Interviewer: The target is restriction endonuclease subunit S from Lysinibacillus.

Target sequence: MCFLQLGDIADIRSGMVITRKKAMNKNEVKATYDMFTLKNVDALNEPFEQFQSNGVLSPQHFTEEGDILFRLNYPYSATYIDASKKQLLIPSTFAVIKVQVDFFLPEYVAWYLNTAFAKKELEKGQSGTKIPSTNKTTLNAIPIEQIAIEKQRSIVQLYKLHLQEKQLLTSLIEEKEKLFQAQTNKVLQGI

Starting binder: MSNKKDEDEKEALKSLKGIKKKLEDNRDYAKAMAKKAEKEGDKEEAGIYKLMVSWFEEALKLV

The predicted pose of the binder on its target:
Amino acid sequence: MCFLQLGDIADIRSGMVITRKKAMNKNEVKATYDMFTLKNVDALNEPFEQFQSNGVLSPQHFTEEGDILFRLNYPYSATYIDASKKQLLIPSTFAVIKVQVDFFLPEYVAWYLNTAFAKKELEKGQSGTKIPSTNKTTLNAIPIEQIAIEKQRSIVQLYKLHLQEKQLLTSLIEEKEKLFQAQTNKVLQGI
Amino acid sequence: MSNKKDEDEKEALKSLKGIKKKLEDNRDYAKAMAKKAEKEGDKEEAGIYKLMVSWFEEALKLV
């Protein structure tokens, strides 16, 4: 088995602290940006939250295609950024991981970071009952298994279909709940 | 079908029909990918896609 540390194949930086950049009233708004939030993790069509900024923000704070957004607070997750999710403001609840080598697919790295093995590595050195969090130092040290690029592509194809299934099943549950509420409301008011 | 309650029910049923269609489309995509992998002699990849066909078929039973 061949392993490389994530920090040897990728650059990792934190998202932006947004609190002081938020406009406090309509007169302070200099720009409005779409922002990636926890609601967008594993979501198929969830709209992006609008952030009203008191200044024009630097391009470095926004997603690019190929980025991996990593949630720094438990539960941990990695989200691959495709073309449909570029140019989104990245809050400091996420780290931004940019793969710098051509022998790792960014989507494979995102999948790997979501495995039980990777999450076990993140949990090393954590103790007690407080809400766990992680940081760039811990992320840089995560061992990533290097496998043939074609096997990486196969895993990515399977992962994409799995995510689509998960999202559709989640939507099915939500729509069935809406249907149940509508049907029971008809019964209640038909008495 | 002329009031708010009927509209909410109708919208939910339409959404469920849309979810069914997307599941069918993904199942059919996985079927096509399984056939492509078999033609190319990649038995492992074909097996993965055949398993995914069964997953989508099970999900369709829930709709």

Designer: All structures and outcomes here are computed predictions, not laboratory measurements.

Interviewer: The first trial is K5T/A12N/Y29E. The binder's Lys5 rests against target Asn185 and Gln189, Ala12 against target Leu179, and Tyr29 against target Leu161. What happens?

Designer: Predicted affinity decreases. Thr5 shifts to target Lys186, Asn12 adds a hydrogen bond to the backbone of target Lys178, and Glu29 leaves Leu161 to hydrogen-bond with target Gln157. Uncovering that leucine may cost more than the polar contacts repay. The starting binder remains the template, the best design so far, on which each trial builds.

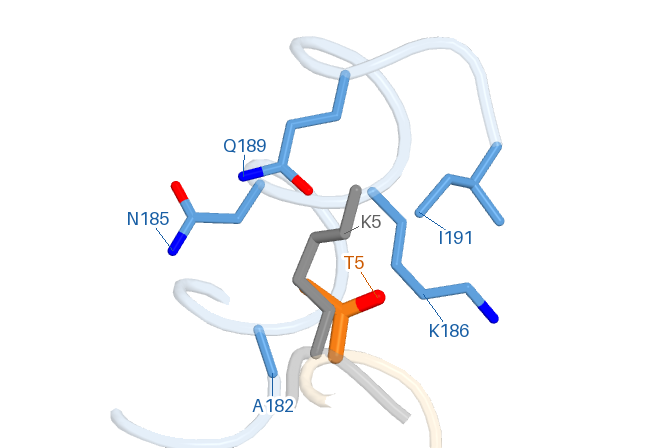
K5T near target Asn185, Lys186 and Gln189, with the old side chain gray, the new one orange and target residues blue. The close-ups each come from a single predicted structure, whose polar contacts are dashed; a bond that most other predictions lack is treated as absent in the text.

Interviewer: What about S15A/I19V/K22N? Ser15 touches target Glu175, Ile19 meets target Ser171, Leu172 and Glu175, and Lys22 lies along target Leu168.

Designer: It is predicted to bind far worse. The binder cannot be placed reliably, so there are no new contacts to read. All three side chains shrink, which may strip too much surface from the first helix.

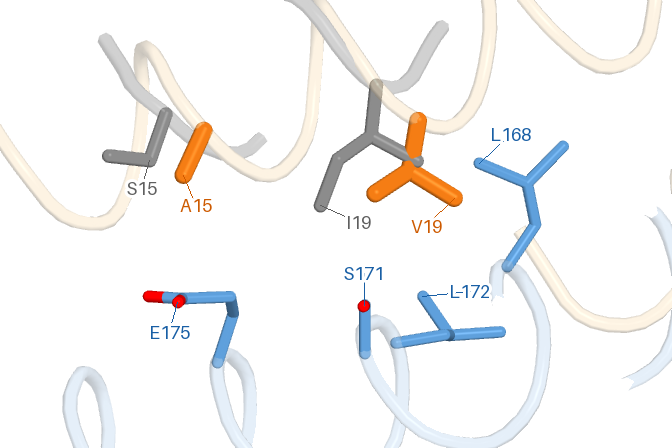
I19V and S15A with target Leu168, Ser171, Leu172 and Glu175.

Interviewer: In S15N/L16E/W55N, Ser15 and Leu16 start against target Glu175, while Trp55 only grazes target Glu165. How does it fare?

Designer: Predicted affinity increases, and this becomes the template. Asn15 hydrogen-bonds to Glu175, while Glu16 lies against target Leu172 and forms a salt bridge with target Lys176. Asn55 stays marginal. Polar partners plausibly suit this charged stretch, though no single change can take the credit.

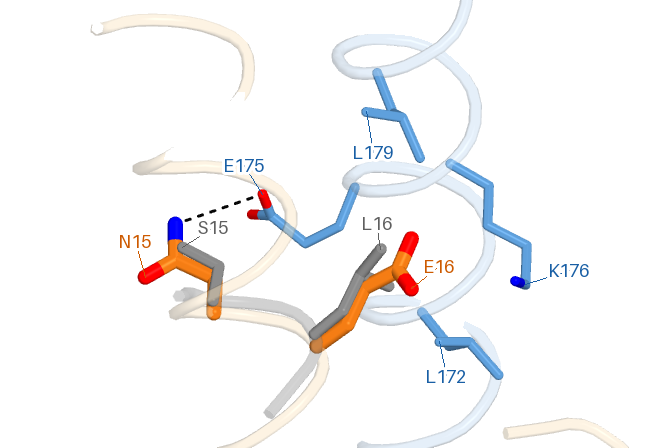
L16E and S15N with target Leu172, Glu175 and Lys176.

Interviewer: F56Y adds a hydroxyl to a ring that touches target Leu161 and Glu165. What does that do?

Designer: Predicted affinity is about the same, so Phe56 stays. Tyr56 keeps those contacts and adds hydrogen bonding to the target backbone, which may only repay the cost of removing water from the hydroxyl.

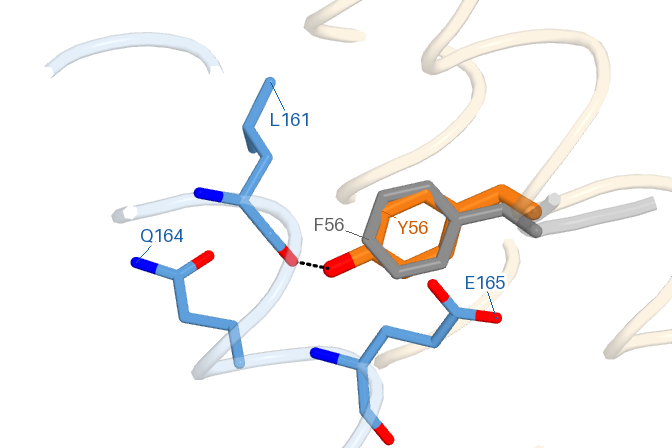
F56Y with target Leu161, Gln164 and Glu165.

Interviewer: And E45D, where Glu45 just brushes target Ser154?

Designer: It is predicted to bind about as well, and is not kept. Asp45 hydrogen-bonds to Ser154, but at the interface's edge, water is probably an equally good partner.

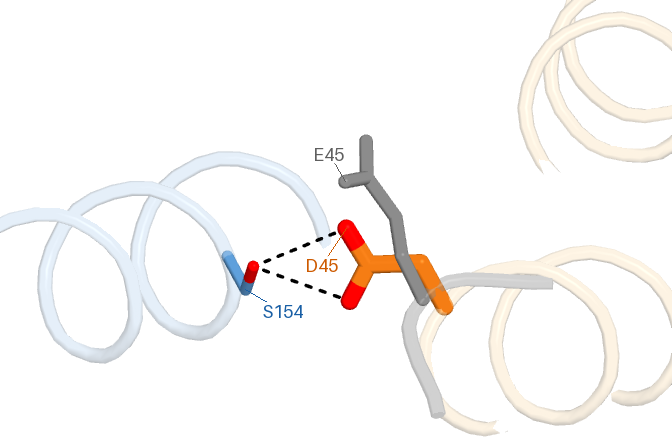
E45D beside target Ser154.

Interviewer: I48V shortens a side chain resting on target Leu158. What is the result?

Designer: Predicted affinity holds steady, and the template keeps Ile48. Valine still reaches Leu158, so the extra carbon appears dispensable.

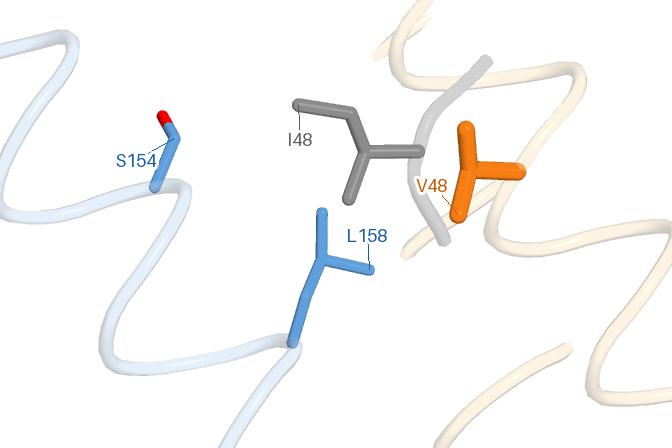
I48V with target Ser154 and Leu158.

Interviewer: How about L23E? Leu23 sits against target Leu168.

Designer: Predicted affinity decreases sharply. Glu23 loses that contact and lies beside target Glu165. The likely penalty is twofold: a hydrophobic pairing disappears, and negative charges come together. A new hydrogen bond from binder Tyr49 to target Gln157 does not compensate.

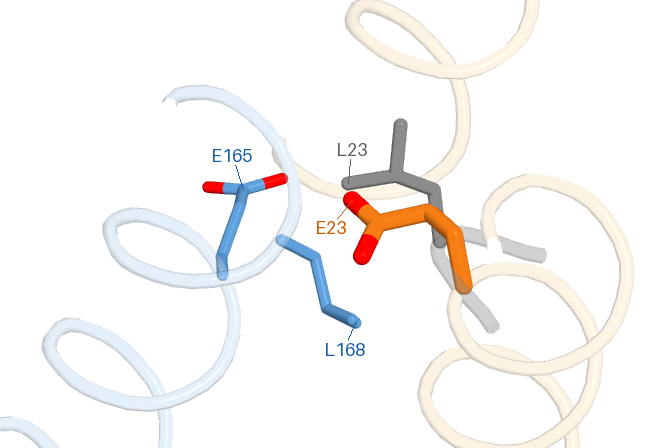
L23E with target Glu165 and Leu168.

Interviewer: Next is D6E/I19R/E45L. Asp6 has a salt bridge to target Lys186, Ile19 contacts target Leu168, Ser171 and Leu172, and Glu45 skims target Ser154.

Designer: This is predicted to bind far worse, with no dependable bound arrangement. I suspect Arg19, which brings a long, charged side chain to a leucine-rich patch, but the trial does not isolate it.

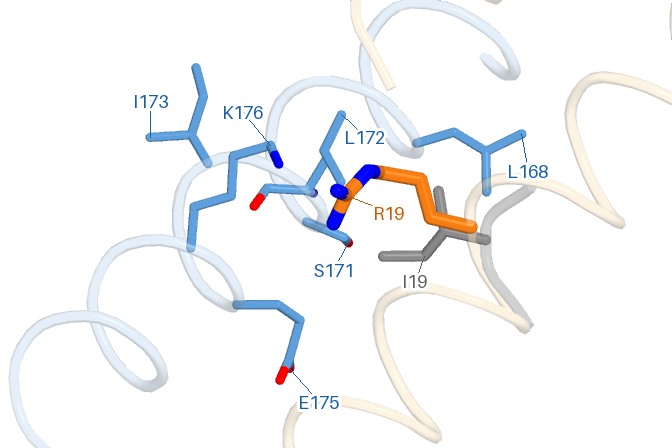
I19R, overlaid on the template's pose, with target Leu168, Ser171, Leu172 and Lys176.

Interviewer: E44Q takes the charge off Glu44, which forms a salt bridge with target Lys151. What follows?

Designer: Predicted affinity is essentially unchanged, and so the template stands. Gln44 has no lasting contact with the target, suggesting that this outlying salt bridge contributes little.

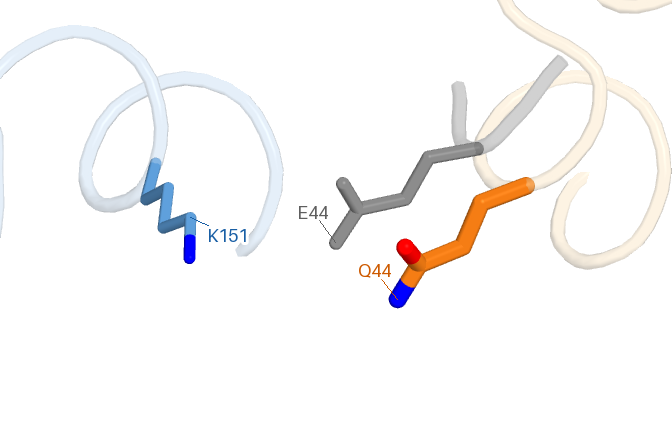
E44Q with target Lys151.

Interviewer: Consider Y29W/Y49H/L62F. Both tyrosines touch target Leu161, Tyr49 also meets target Gln157, and Leu62 lightly contacts target Leu169, Leu172 and Lys176.

Designer: The variant is predicted to bind worse. Trp29 keeps Leu161 and Phe62 remains marginal, but His49 gives up the leucine while hydrogen-bonding to Gln157. Binder Phe56 loses Leu161 too, so thinner aromatic cover there is a plausible cause.

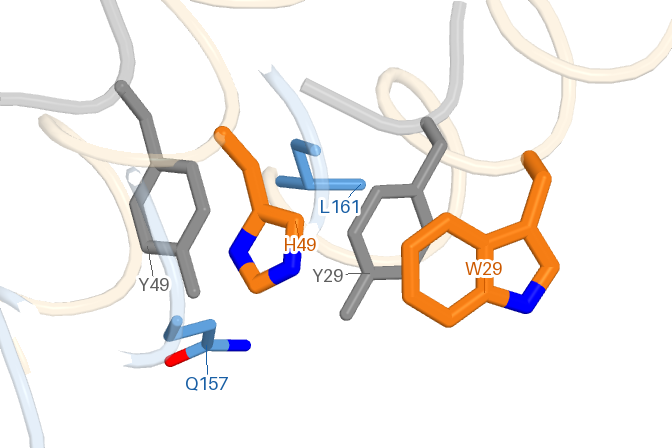
Y49H and Y29W with target Gln157 and Leu161.

Interviewer: What of N3E/E16G/I48F? Asn3 grazes target Ile191, Glu16 engages target Leu172 and Lys176, and Ile48 touches target Leu158.

Designer: Predicted affinity stays level, and the changes are not adopted. Glu3 and Gly16 make no consistent contact, while Phe48 retains Leu158. Elsewhere, hydrogen bonds return between binder Glu9 and target Gln183, and between the backbone of binder Leu62 and Lys176. Either the Glu16 salt bridge is worth little or other effects offset its loss.

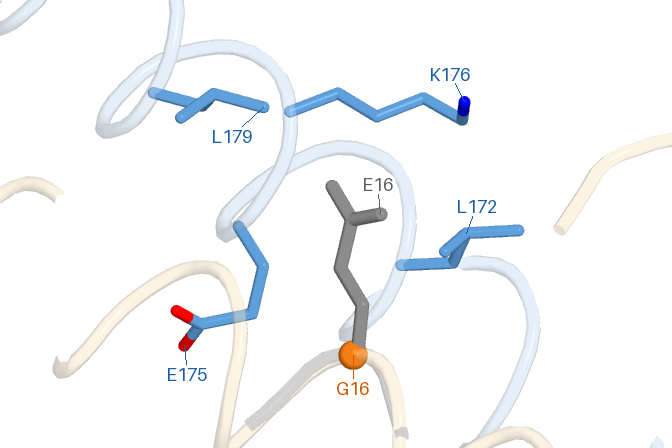
E16G with target Leu172, Glu175 and Lys176.

Interviewer: M52F replaces a methionine lying against target Leu158 and Leu161. How does that go?

Designer: It is predicted to bind better and becomes the template. Phe52 leaves Leu158 and spans target Leu161, His162 and Glu165, while binder Asn55 gains a hydrogen bond to Glu165. The gain belongs to this lone change, probably because a broad, rigid ring fills the space better than flexible methionine.

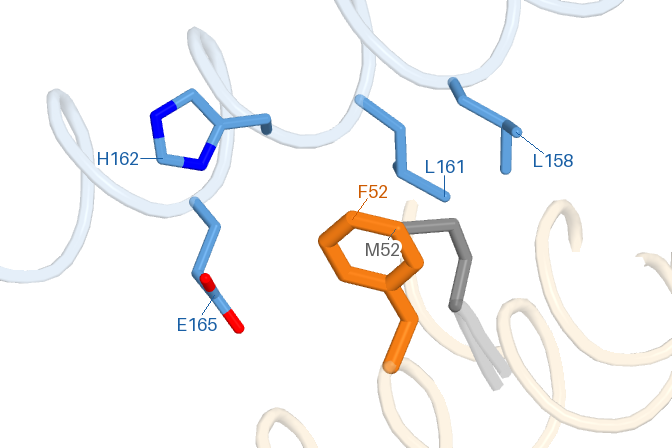
M52F with target Leu158, Leu161, His162 and Glu165.

Interviewer: Then N26Y/F52L/F56V. All three old residues touch target Leu161, both phenylalanines reach target Glu165, and Phe52 also meets target His162.

Designer: Predicted affinity decreases greatly. Tyr26 keeps Leu161 and hydrogen-bonds to target Gln164, but Leu52 retains only Leu161 and Val56 only Glu165. Binder Tyr29 also slips off Leu161. Replacing both rings with smaller side chains likely loosens the whole cluster.

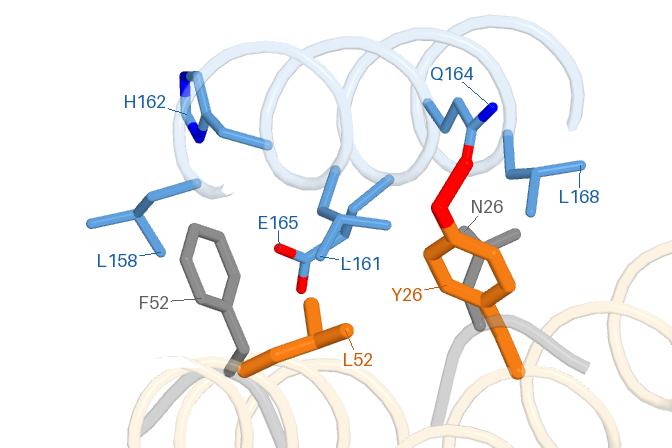
F52L and N26Y with target Leu161, His162, Gln164 and Glu165.

Interviewer: In N26D/Y29I/E45F, Asn26 and Tyr29 begin on target Leu161, and Glu45 hardly reaches target Ser154. What is predicted?

Designer: It is predicted to bind worse. Phe45 gains contact with target Ser154, Ile155 and Leu158, but Asp26 moves to target Gln164 and Ile29 only skims Leu161. Extra packing at the edge apparently cannot replace packing around that leucine.

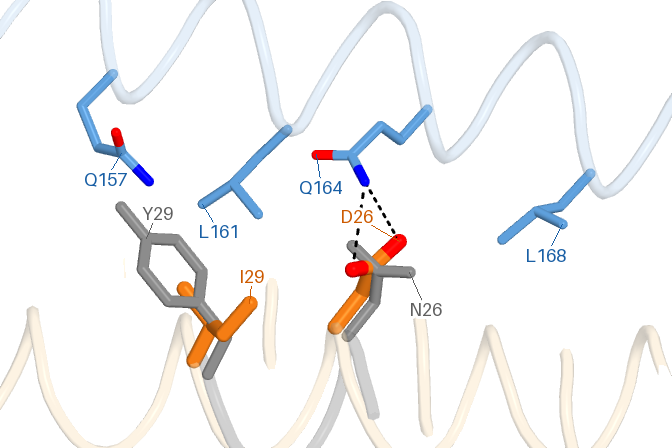
N26D and Y29I with target Gln157, Leu161 and Gln164.

Interviewer: And A30E/F52L/N55T? Ala30 brushes target Leu161, Phe52 covers target Leu161, His162 and Glu165, and Asn55 hydrogen-bonds to that glutamate.

Designer: There is a large decrease in predicted affinity. Glu30 stays peripheral, Leu52 turns to target Leu158, and Thr55 loses the hydrogen bond. Binder Asn26 and Phe56 both come off Leu161. F52L is common to two steep losses, which points to the missing ring, though other changes accompany it each time.

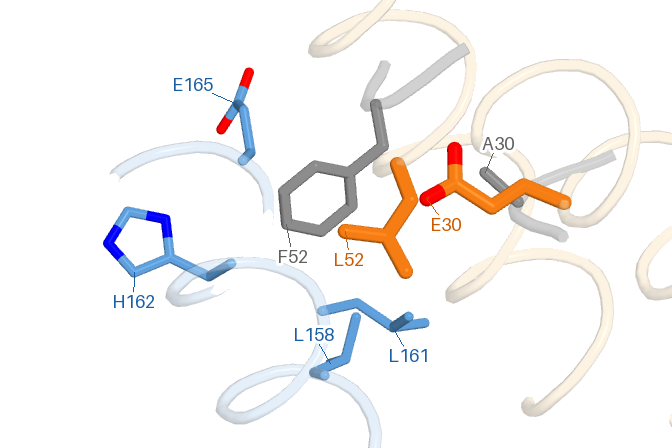
F52L and A30E with target Leu158, Leu161, His162 and Glu165.

Interviewer: I19F puts a ring where Ile19 meets target Ser171, Leu172 and Glu175. What happens?

Designer: Predicted affinity decreases. Phe19 touches the same residues, although binder Glu16 loses Leu172. The contacts do not clearly explain the result, but the ring may crowd its neighbor.

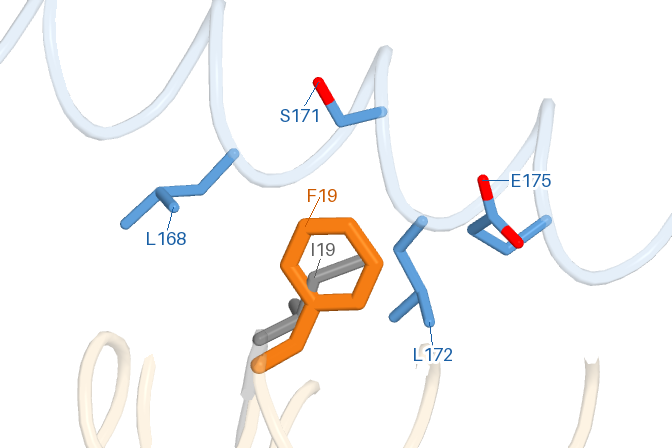
I19F with target Ser171, Leu172 and Glu175.

Interviewer: Take E9D/A12G/A59D. Glu9 bonds with target Gln183 and Lys186, Ala12 rests on target Leu179, and Ala59 is just within reach of target Leu169 and Leu172.

Designer: The design is predicted to bind worse. Asp9 keeps the Lys186 salt bridge but loses the Gln183 hydrogen bond, Gly12 scarcely meets Leu179, and Asp59 presses against Leu169 and target Glu165. Charge repulsion, lost packing and glycine's tendency to destabilize helices could each contribute.

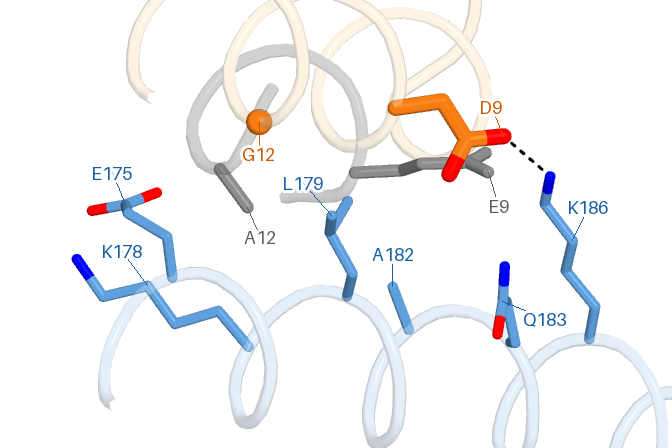
E9D and A12G with target Leu179, Gln183 and Lys186.

Interviewer: What does A12N do alone, given Ala12's contact with target Leu179?

Designer: Predicted affinity is about unchanged, so Ala12 stays. Asn12 still touches Leu179, although binder Leu13 loses it and binder Glu9 loses its bond to target Gln183. This tolerance hints that K5T or Y29E drives the first trial's decrease, though the template differs.

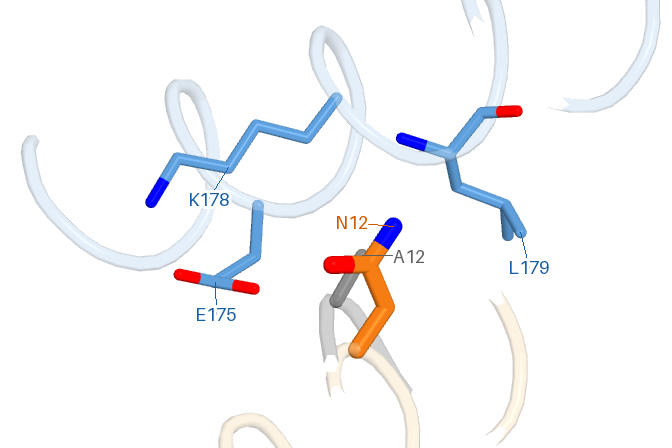
A12N with target Glu175, Lys178 and Leu179.

Interviewer: Which design comes out best overall?

Designer: The one carrying S15N/L16E/M52F/W55N. It is predicted to bind far better than the start, and its interface is modelled with confidence.

Final binder: MSNKKDEDEKEALKNEKGIKKKLEDNRDYAKAMAKKAEKEGDKEEAGIYKLFVSNFEEALKLV

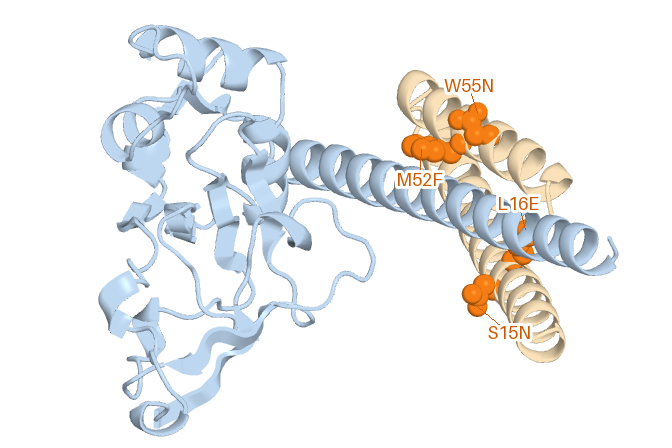
The final complex, with the target pale blue, the binder pale orange and the side chains changed by S15N/L16E/M52F/W55N as orange spheres.

Interviewer: So what does this target want from a binder?

Designer: The predictions favor an aromatic cluster around target Leu161, formed by binder Tyr29, Tyr49, Phe52 and Phe56. The evidence is cleanest for Phe52, which also reaches target His162 and Glu165. Beside target Leu168 and Leu172, they favor aliphatic side chains, namely binder Leu23 and Ile19, and a ring at position 19 fares worse.

Polar partners appear to suit the charged surroundings: binder Asn15 with target Glu175, Glu16 with target Lys176, Asn55 with target Glu165, and Asp6 and Glu9 with target Lys186. Their separate contributions are unresolved. Binder positions 12, 44, 45 and 48 tolerate modest changes.

The predictions argue against acidic residues near target Glu165, clearly at binder position 23 and possibly at 59, and against trading hydrophobic cover on Leu161 for hydrogen bonds. An added hydrogen bond alone, as at binder position 45 or 56, need not raise predicted affinity.